# Substitutions in a minibinder against phosphinothricin N-acetyltransferase

Target, bacterial phosphinothricin N-acetyltransferase: MIREATTQDLPEILAIYNHAIVHTTAVYTYDETTLEERQHWFVDKVLAGIPVYVDVRDSKVVGFATYGSFRNWPAYQYTVEHSIYVHPDYQRQGIASRLLTQIEETLKARGYQTVVAGIDAANKGSIALHERHGFKHVGTMKKVGFKFDQWLDLAFYQKQLK

Starting minibinder: DFEEFFEELEKDYKNLFDDFPEIARFIALLIKALRRAEGSKDYEKKLKRAKKFYKKLKKDLFGKDFKN

Computed backbone of the complex, before any changes:
């Protein structure tokens, strides 16, 4: 069941986010973060009026998603970038697809024109997911990330919501 | 000026500090973020969003306790 996150969800959100930091290329940083950092992040979302969605199954957060500014100049105000994370033990159960659908519905209702996704070019599952949701490839930046002692290519996808 | 809301936040911070330190920390971060936003064009919107969120947060934390 998808609902908006509360502060009580932050420890489980943190655990999912830290797993993504340590074990995947979904987050371009190296070190785990703290509950206080996620609380600060969540306060910023609340004050901006930006929802954070959680998918909850059997009283457990199995994924979360949100969006934020694409770039910090006013002319980008109708373009956002999304973030979606799934609990490592609940992969390939349609959770990312359901969260992405919820993000798209929210963005359409709020009048956004464009949603952007930056995806590790090696992540074929995420690329296939986004293509199934109607995202289109717009370019790949070669060797812009460095993690796990290797260079990462970043593929950008976008979807027009109108 | 929303002095009553800030008074509520500060009171709840003190009351929750010992037993619910993570919630108290969230309240402290919320107070800090709102005070930093004072004077901005969107301050009233941020404050309205914070009040709505905080009302729901308190209902989720304490409303069921009084019902049960």
């Amino acid at each position: 069941m998808i609902r908006e996150a509360t502060t009580q969800d932050l420890p489980e959100i943190l655990a999912i986010y830290n797993h993504a930091i340590v074990h995947t290329t979904a987050v371009y940083t190296y070190d785990e973060t703290t509950l206080e950092e996620r609380q600060h992040w969540f306060v910023d979302k609340v004050l901006a009026g930006i929802p954070v969605y959680v998918d909850v199954r059997d009283s457990k957060v199995v994924g979360f998603a949100t969006y934020g500014s694409f770039r910090n100049w006013p002319a980008y105000q109708y373009t956002v970038e999304h973030s979606i994370y799934v609990h490592p033990d609940y992969q390939r159960q349609g959770i990312a697809s359901r969260l992405l659908t919820q993000i798209e519905e929210t963005l359409k209702a709020r009048g956004y024109q464009t949603v952007v996704a930056g995806i590790d070019a090696a992540n074929k599952g995420s690329i296939a997911l986004h293509e199934r949701h109607g995202f289109k490839h717009v370019g790949t930046m070669k060797k812009v990330g460095f993690k796990f002692d290797q260079w990462l290519d970043l593929a950008f996808y976008q979807k027009q919501l109108k | 000026d929303f002095e009553e809301f800030f008074e509520e936040l500060e009171k709840d911070y003190k009351n929750l500090f010992d037993d619910f330190p993570e919630i108290a920390r969230f309240i402290a971060l919320l107070i800090k973020a709102l005070r930093r936003a004072e004077g901005s064009k969107d301050y009233e919107k941020k404050l309205k969003r914070a009040k709505k969120f905080y009302k729901k947060l308190k209902k989720d934390l304490f409303g069921k306790d009084f019902k049960n």

All structures and effects on binding described here are computed, and none has been tested experimentally.

## E22I/F26H

Benchmarked against the starting design, the E22I/F26H variant ranks far lower for predicted binding. On binder helix 2, F26 originally rests against target T7, Q39, F42 and V43, while binder E22 meets target L35 and makes a backbone hydrogen bond to Q39. The variant cannot be placed reliably on the target. The smaller, more polar histidine probably suits the largely nonpolar patch poorly, though E22I may contribute.

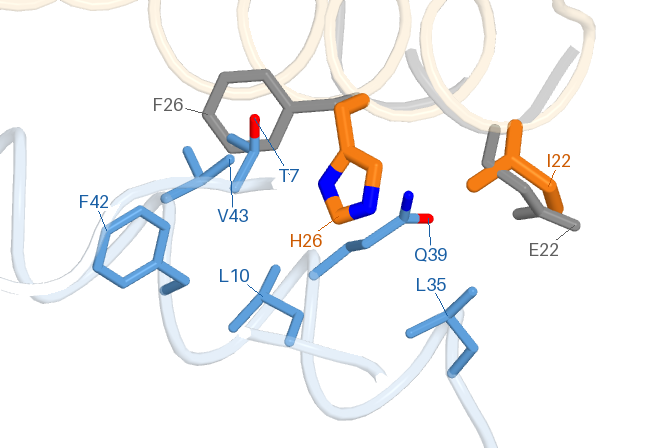
E22I/F26H overlaid on the earlier pose near target L35, Q39, F42 and V43, with old side chains gray, new ones orange and target residues blue. The close-ups each come from a single predicted structure, whose polar contacts are dashed; a bond that most other predictions lack is treated as absent in the text.

## L30I/A33Q/F53R

In the L30I/A33Q/F53R variant, the binder's predicted hold on the target is much weaker. Binder F53, on helix 3, starts against target T7, F42 and V46, and binder L30 and A33 graze target V43 and L47. No dependable complex emerges afterward. Putting a charged arginine against a hydrophobic surface is a plausible cause, although it is not tested alone.

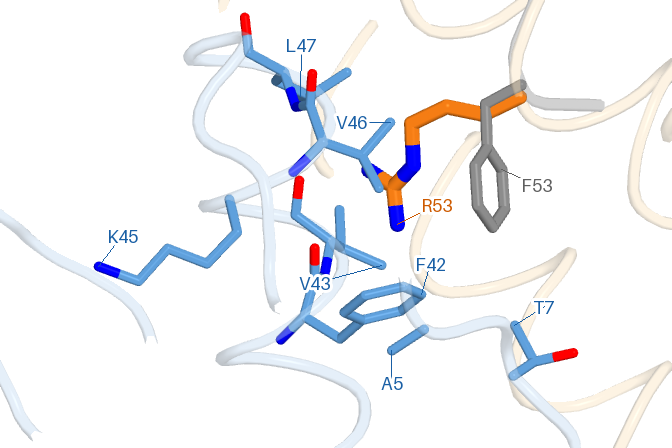
F53R overlaid on the earlier pose, with target T7, F42, V43 and V46.

## R25Q/L61P

R25Q/L61P is expected to weaken the complex with the target. Binder R25 lies along target E36 and Q39, whereas glutamine only hydrogen-bonds to Q39. Proline gives up binder L61's contact with target Q8. Elsewhere, binder E22 and L57 lose their contacts, while binder L30 settles against target L47. Removing a positive charge beside an acidic residue and putting proline in a helix could both be costly.

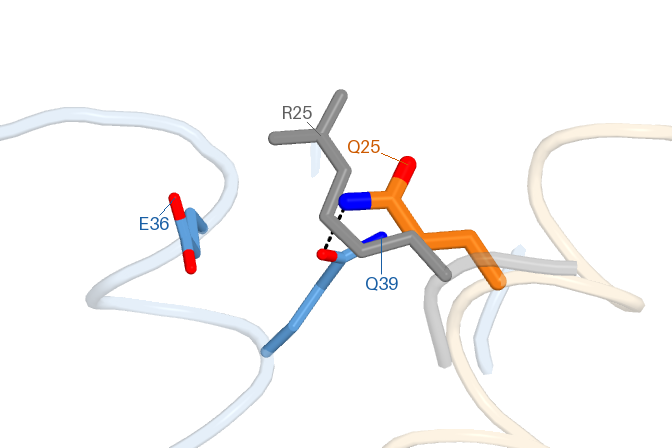
R25Q beside target E36 and Q39.

## R25L/A33I/E38Q

The R25L/A33I/E38Q variant ranks lower for predicted binding than the working design, which is still the starting sequence. Leucine at binder position 25 keeps target Q39 but loses E36. Isoleucine at 33 fits against target H40, V43 and L47, a surface alanine hardly reaches, and binder loop position 38 has no lasting contact either way. The added packing apparently fails to offset costs elsewhere.

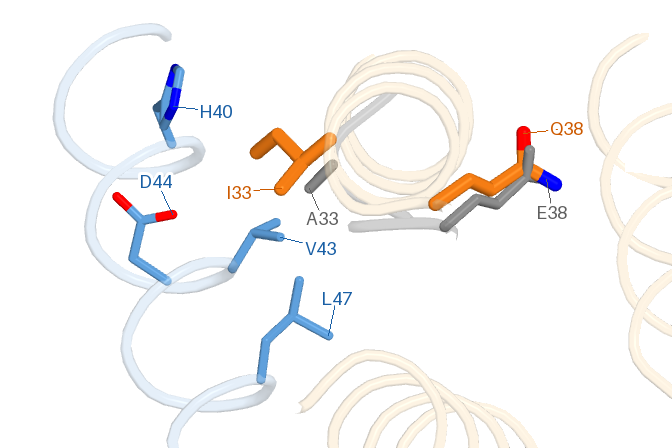
A33I and E38Q, with target H40, V43, D44 and L47.

## F26K/L57N

In the F26K/L57N variant, the modeled hold on the target is much weaker. Binder F26 normally covers target T7, Q39, F42 and V43, and binder L57 also leans on target T7. With charged and polar side chains in their place, the binding geometry becomes uncertain, probably because too much hydrophobic surface is gone.

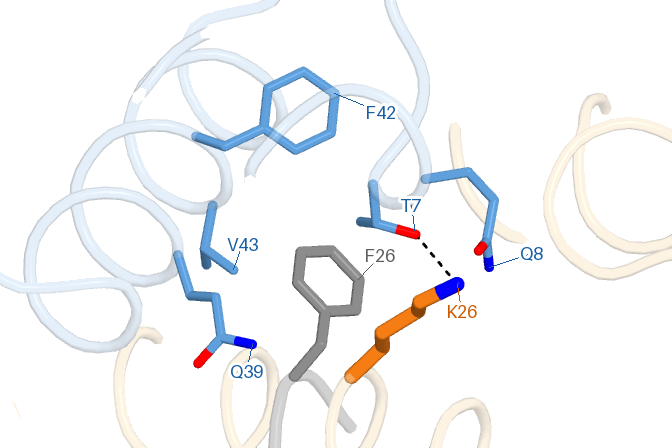
F26K near target T7, Q39, F42 and V43.

## A50S/L61M

A50S/L61M is expected to weaken the complex greatly. Local contacts do little to explain this: binder position 50 still brushes target V46 and L47, and methionine keeps leucine's contact with target Q8. The binder shifts as a whole, however, so that its E22 leaves target L35 and Q39 and its R25 leaves target E36.

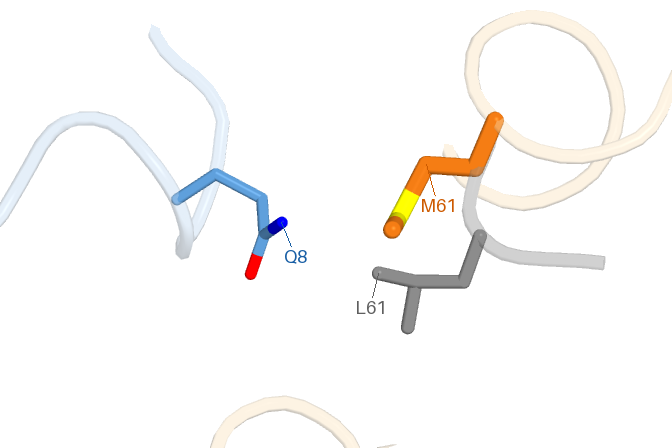
L61M beside target Q8.

## L30G/R36H/F53Y

Against the working design, the L30G/R36H/F53Y variant ranks far lower for predicted binding. Beforehand, binder L30 skims target V43 and L47, binder R36 skims target H40, and binder F53 sits on target T7, F42 and V46. The variant has no trustworthy placement. Glycine may destabilize helix 2, and tyrosine's hydroxyl may be hard to bury.

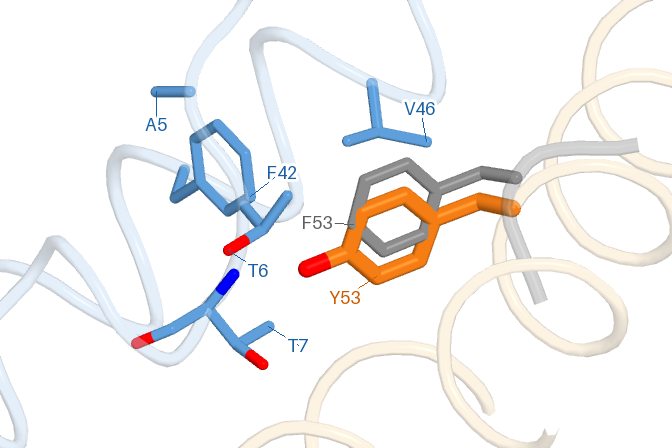
F53Y overlaid on the earlier pose, with target T7, F42 and V46.

## K46V/R49F

With K46V/R49F, the binder's predicted hold is much weaker. In the working design, binder K46 lies against target L47, and binder R49 hydrogen-bonds to that residue's backbone while running past target A48 and G49 at the end of a helix. The variant's position on the target is unresolved. Phenylalanine's side chain cannot make that hydrogen bond and valine has less reach than lysine, so either could matter.

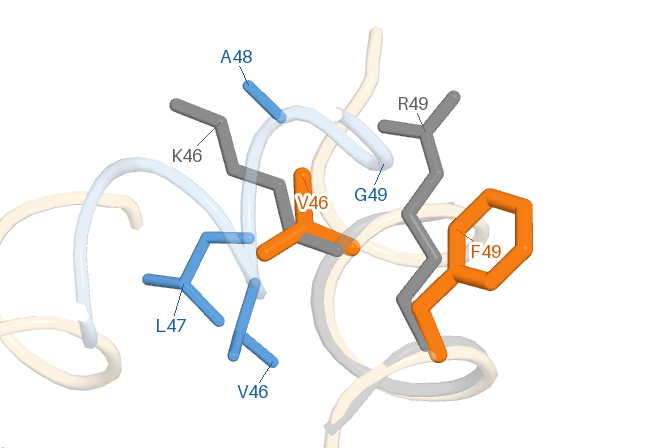
K46V/R49F overlaid on the earlier pose, with target L47, A48 and G49.

## L29F/A33I

L29F/A33I is expected to strengthen the complex with the target. Binder L29 contacts only target Q39, but phenylalanine spans Q39, H40 and V43. Isoleucine at binder position 33 turns a marginal contact into packing against target H40, V43, D44 and L47. Binder L30 and R49 also close in on target L47, binder F26 trades target F42 for L10, and binder E22 loses its packing and hydrogen bond.

The larger hydrophobic side chains appear to fill spare room along the target helix. Neither can take the credit alone, and A33I also features in an earlier variant that ranks lower. Both substitutions enter the working design.

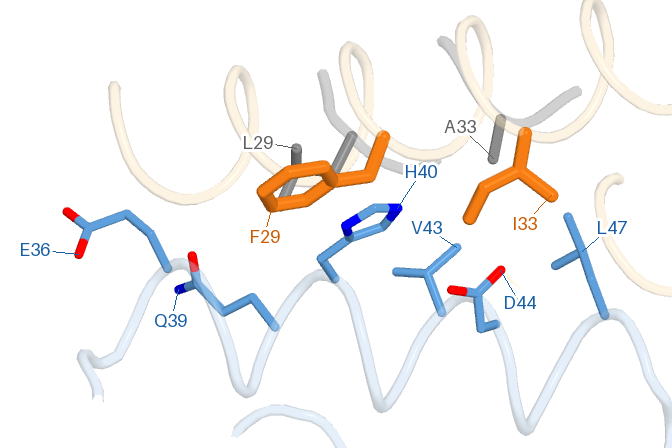
L29F/A33I with target Q39, H40, V43, D44 and L47.

## R25L/L30I

Benchmarked against the new working design, the R25L/L30I variant ranks about equally for predicted binding. Binder R25 now forms a salt bridge with target E36 and a hydrogen bond to Q39, and leucine only grazes them. Isoleucine at binder position 30 likewise loosens contact with target V43 and L47. These interactions seem dispensable in this setting, but the substitutions are not kept.

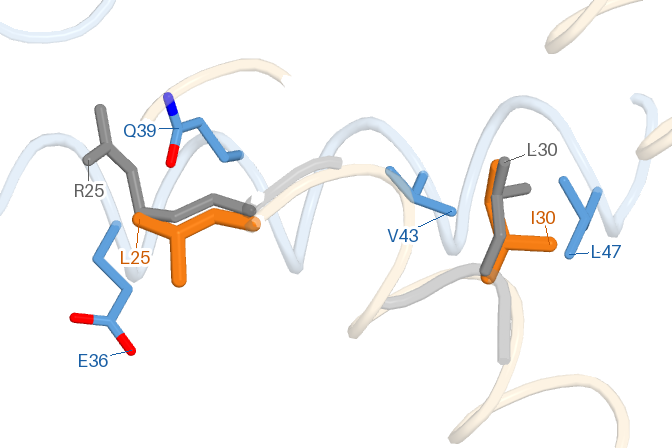
R25L/L30I with target E36, Q39, V43 and L47.

## R25L/R49N

In the R25L/R49N variant, the computed hold on the target is weaker. Leucine rests on target Q39 without arginine's polar bonds. Asparagine keeps the hydrogen bond to the target L47 backbone but falls short of A48 and G49. Binder F26 exchanges target L10 and Q39 for F42, and binder F29 loses target V43. Since R25L is tolerated alongside L30I, the shorter side chain at 49 is the likelier cause.

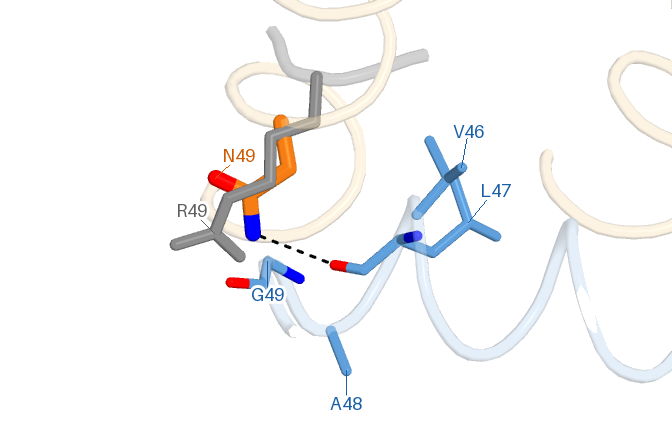
R49N beside target L47, A48 and G49.

## E22S/L34Y

E22S/L34Y is expected to weaken the complex severely. Binder E22 has only a glancing contact with target Q39 in the working design, while binder L34 sits against target L47. The variant yields no convincing bound arrangement. Tyrosine may be too bulky for position 34, or serine may make helix 2 less stable.

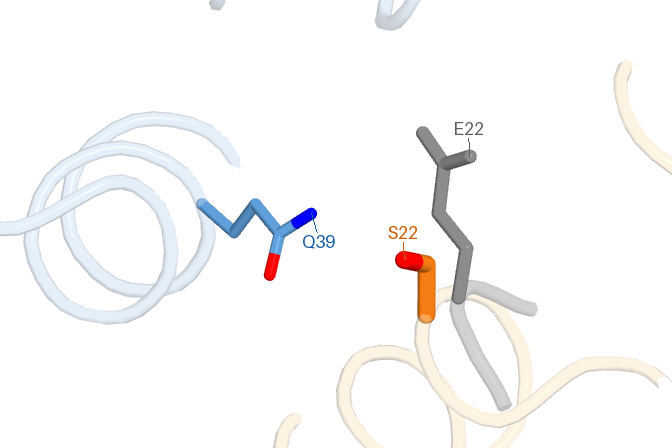
E22S overlaid on the earlier pose, beside target Q39.

## F26K/F29L

Compared with the working design, the F26K/F29L variant ranks far lower for predicted binding. The two binder rings together cover target T7, L10, Q39, H40 and V43, and without them the binder cannot be positioned with confidence. Leucine at 29 is compatible with the starting complex, so suspicion falls mainly on lysine, whose charge would face nonpolar residues.

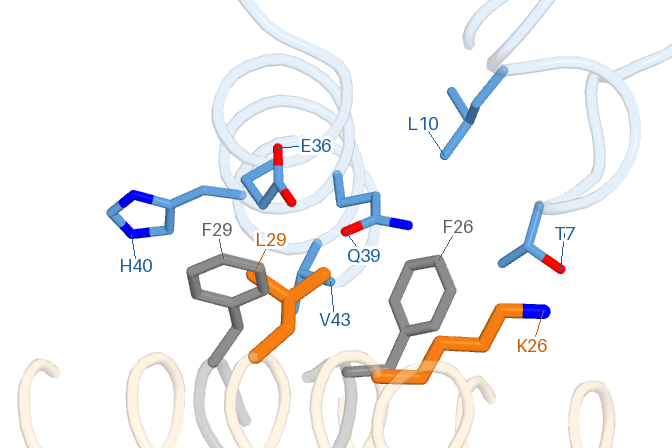
F26K/F29L overlaid on the earlier pose, with target T7, L10, Q39, H40 and V43.

## R49E/A50Y/F53Y

In the R49E/A50Y/F53Y variant, the predicted hold is far weaker. Binder R49 normally hydrogen-bonds to the backbone of target L47 and A48, binder A50 tucks against target L47, and binder F53 covers target T7, F42, V43 and V46. No reliable complex remains. Glutamate cannot donate those bonds, and the tyrosines probably add bulk and polarity where there is little room.

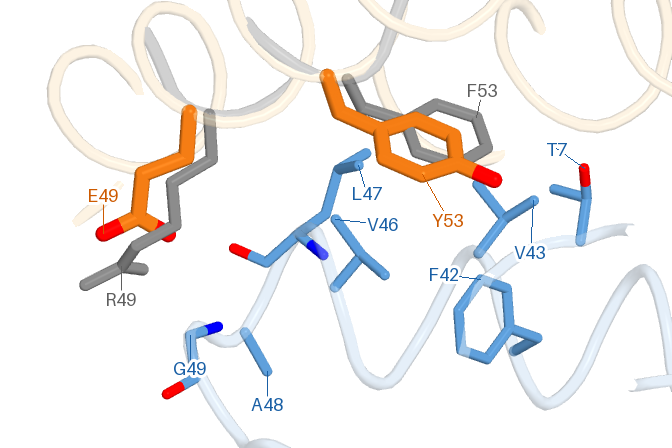
R49E and F53Y overlaid on the earlier pose, with target F42, V46, L47 and A48.

## F26Q/F29Y/L57I

F26Q/F29Y/L57I is expected to weaken the complex greatly. Glutamine loses phenylalanine's contact with target L10 but hydrogen-bonds to T7 and the Q39 backbone. Tyrosine leaves target Q39 and hydrogen-bonds to D44, while isoleucine draws back from T7. Binder E22 regains target L35, but binder R25 loses its polar bonds and binder I33 loses target H40. The new hydrogen bonds apparently do not repay the lost packing and the cost of stripping water from polar groups.

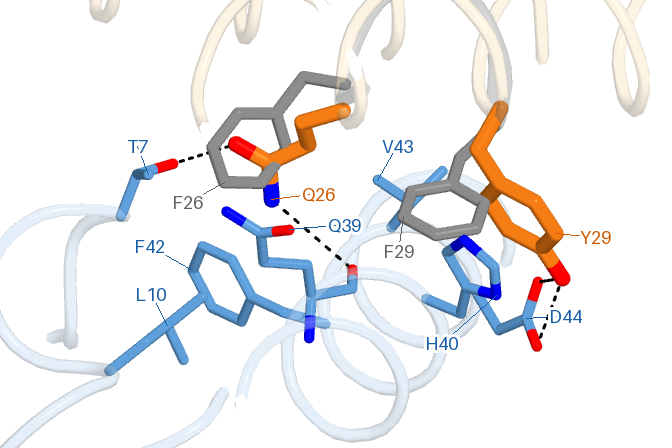
F26Q and F29Y with target T7, L10, Q39, V43 and D44.

## E22Y/F26M/F53H

Against the working design, the E22Y/F26M/F53H variant ranks far lower for modeled binding. Binder E22 scarcely reaches target Q39, but binder F26 and F53 jointly cover target T7, L10, Q39, F42, V43 and V46. The variant's placement is uncertain. Flexible methionine and polar histidine probably cannot reproduce the fit of the two phenyl rings.

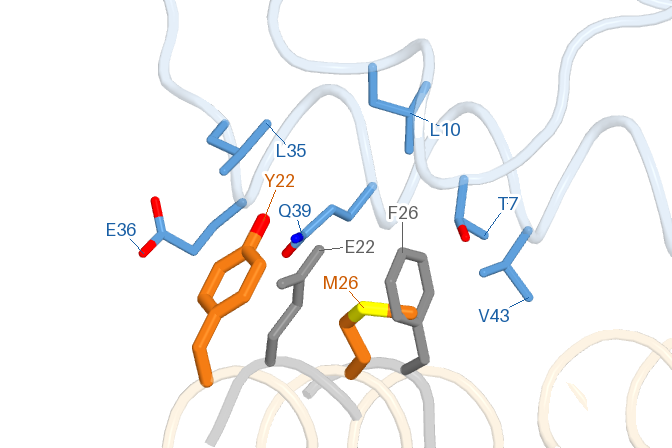
E22Y and F26M overlaid on the earlier pose, with target T7, L10, L35, Q39 and V43.

## R49N/K51I

With R49N/K51I, the binder's predicted hold is much weaker. Asparagine again retains target L47 while losing A48 and G49, and binder position 51 has no persistent target contact before or after. Binder L61 settles onto target Q8, but binder R25 loses its interactions with target E36 and Q39. The result fits a need for arginine's reach, though the contacts do not clearly explain why the drop exceeds that of R25L/R49N.

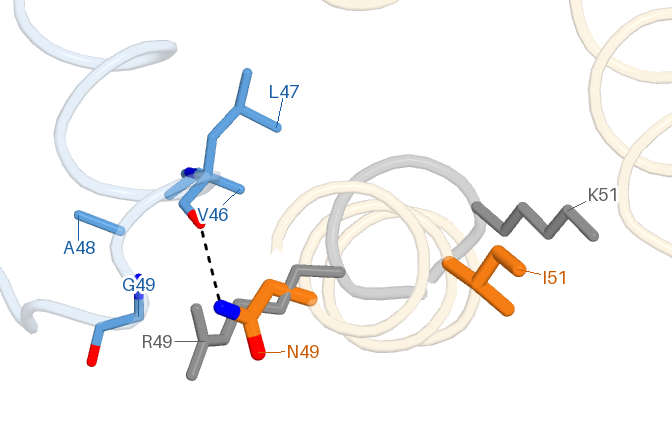
R49N/K51I with target V46, L47, A48 and G49.

## F2A/L16F/L61F

F2A/L16F/L61F is expected to strengthen the complex with the target. Binder positions 2 and 16, on helix 1, make no sustained target contact in either form, and phenylalanine at 61 gives up leucine's faint contact with target Q8. The contacts do not explain the gain, which might come from the binder's internal packing. All three substitutions join the working design.

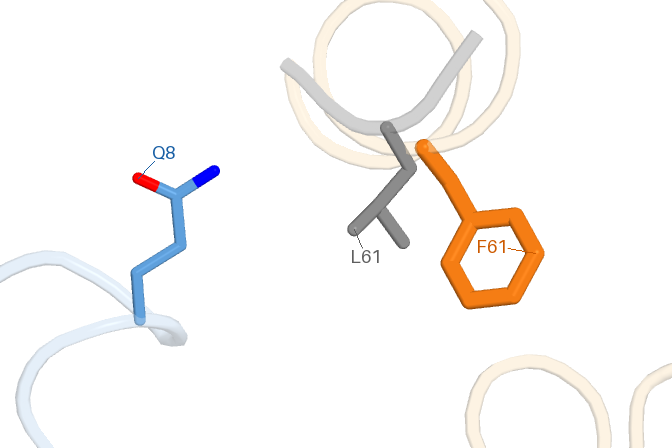
L61F with target Q8.

## K46F/R49L

Benchmarked against the updated working design, the K46F/R49L variant ranks far lower for predicted binding. Binder K46 and R49 both contact target L47, with the arginine also bonding to its backbone and reaching target A48 and G49. As with K46V/R49F, the hydrophobic replacements leave no well-defined complex, which suggests this site favors long side chains with polar tips.

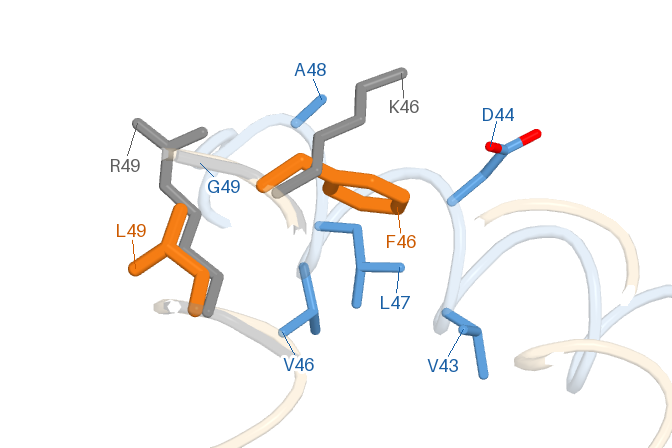
K46F/R49L overlaid on the earlier pose, with target V46, L47, A48 and G49.

## F2A/L16F/L29F/A33I/L61F together

The best design overall carries F2A/L16F/L29F/A33I/L61F. It ranks far above the starting design for predicted binding, and its interface is modeled with confidence.

Final sequence: DAEEFFEELEKDYKNFFDDFPEIARFIAFLIKILRRAEGSKDYEKKLKRAKKFYKKLKKDFFGKDFKN

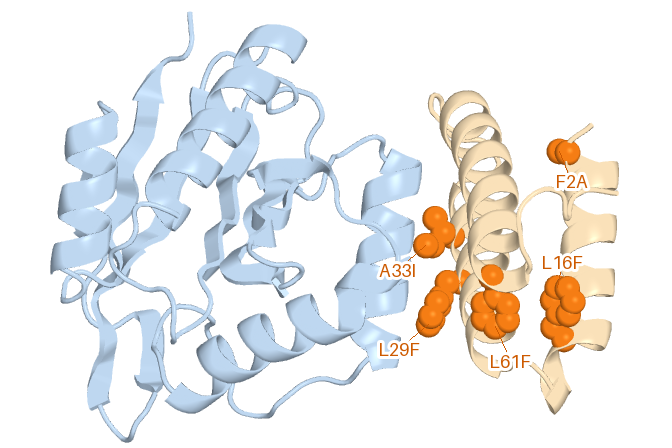
The whole final complex, with the target pale blue, the binder pale orange and the side chains that differ from the start as orange spheres.

The predictions favor a hydrophobic face, built from binder helices 2 and 3, over the target helix running through Q39 to L47 and the neighboring T7 and L10. Binder F26 and F53 appear to anchor it: every variant replacing either ranks far lower, although none changes them alone. Binder F29 and I33 together extend the face across target H40, V43 and D44, while binder L30, L34, K46 and the small A50 surround target L47.

At the edges, the models favor arginine at binder position 49, which is long enough to bond to the target L47 backbone and reach A48 and G49. In the final complex, binder R36 also forms a salt bridge with target D44, binder K32 meets target H40 and binder L57 rests on target T7, though their separate contributions are unknown. Binder R25, beside target E36 and Q39, looks more replaceable.

The predictions argue against polar or charged residues at binder positions 26 and 53, and against shorter, acidic or hydrophobic replacements for binder R49. They also suggest caution with tyrosine at 34 or 50 and with glycine or proline in the contacting helices. At the center of this site, they favor close nonpolar packing over added hydrogen bonds.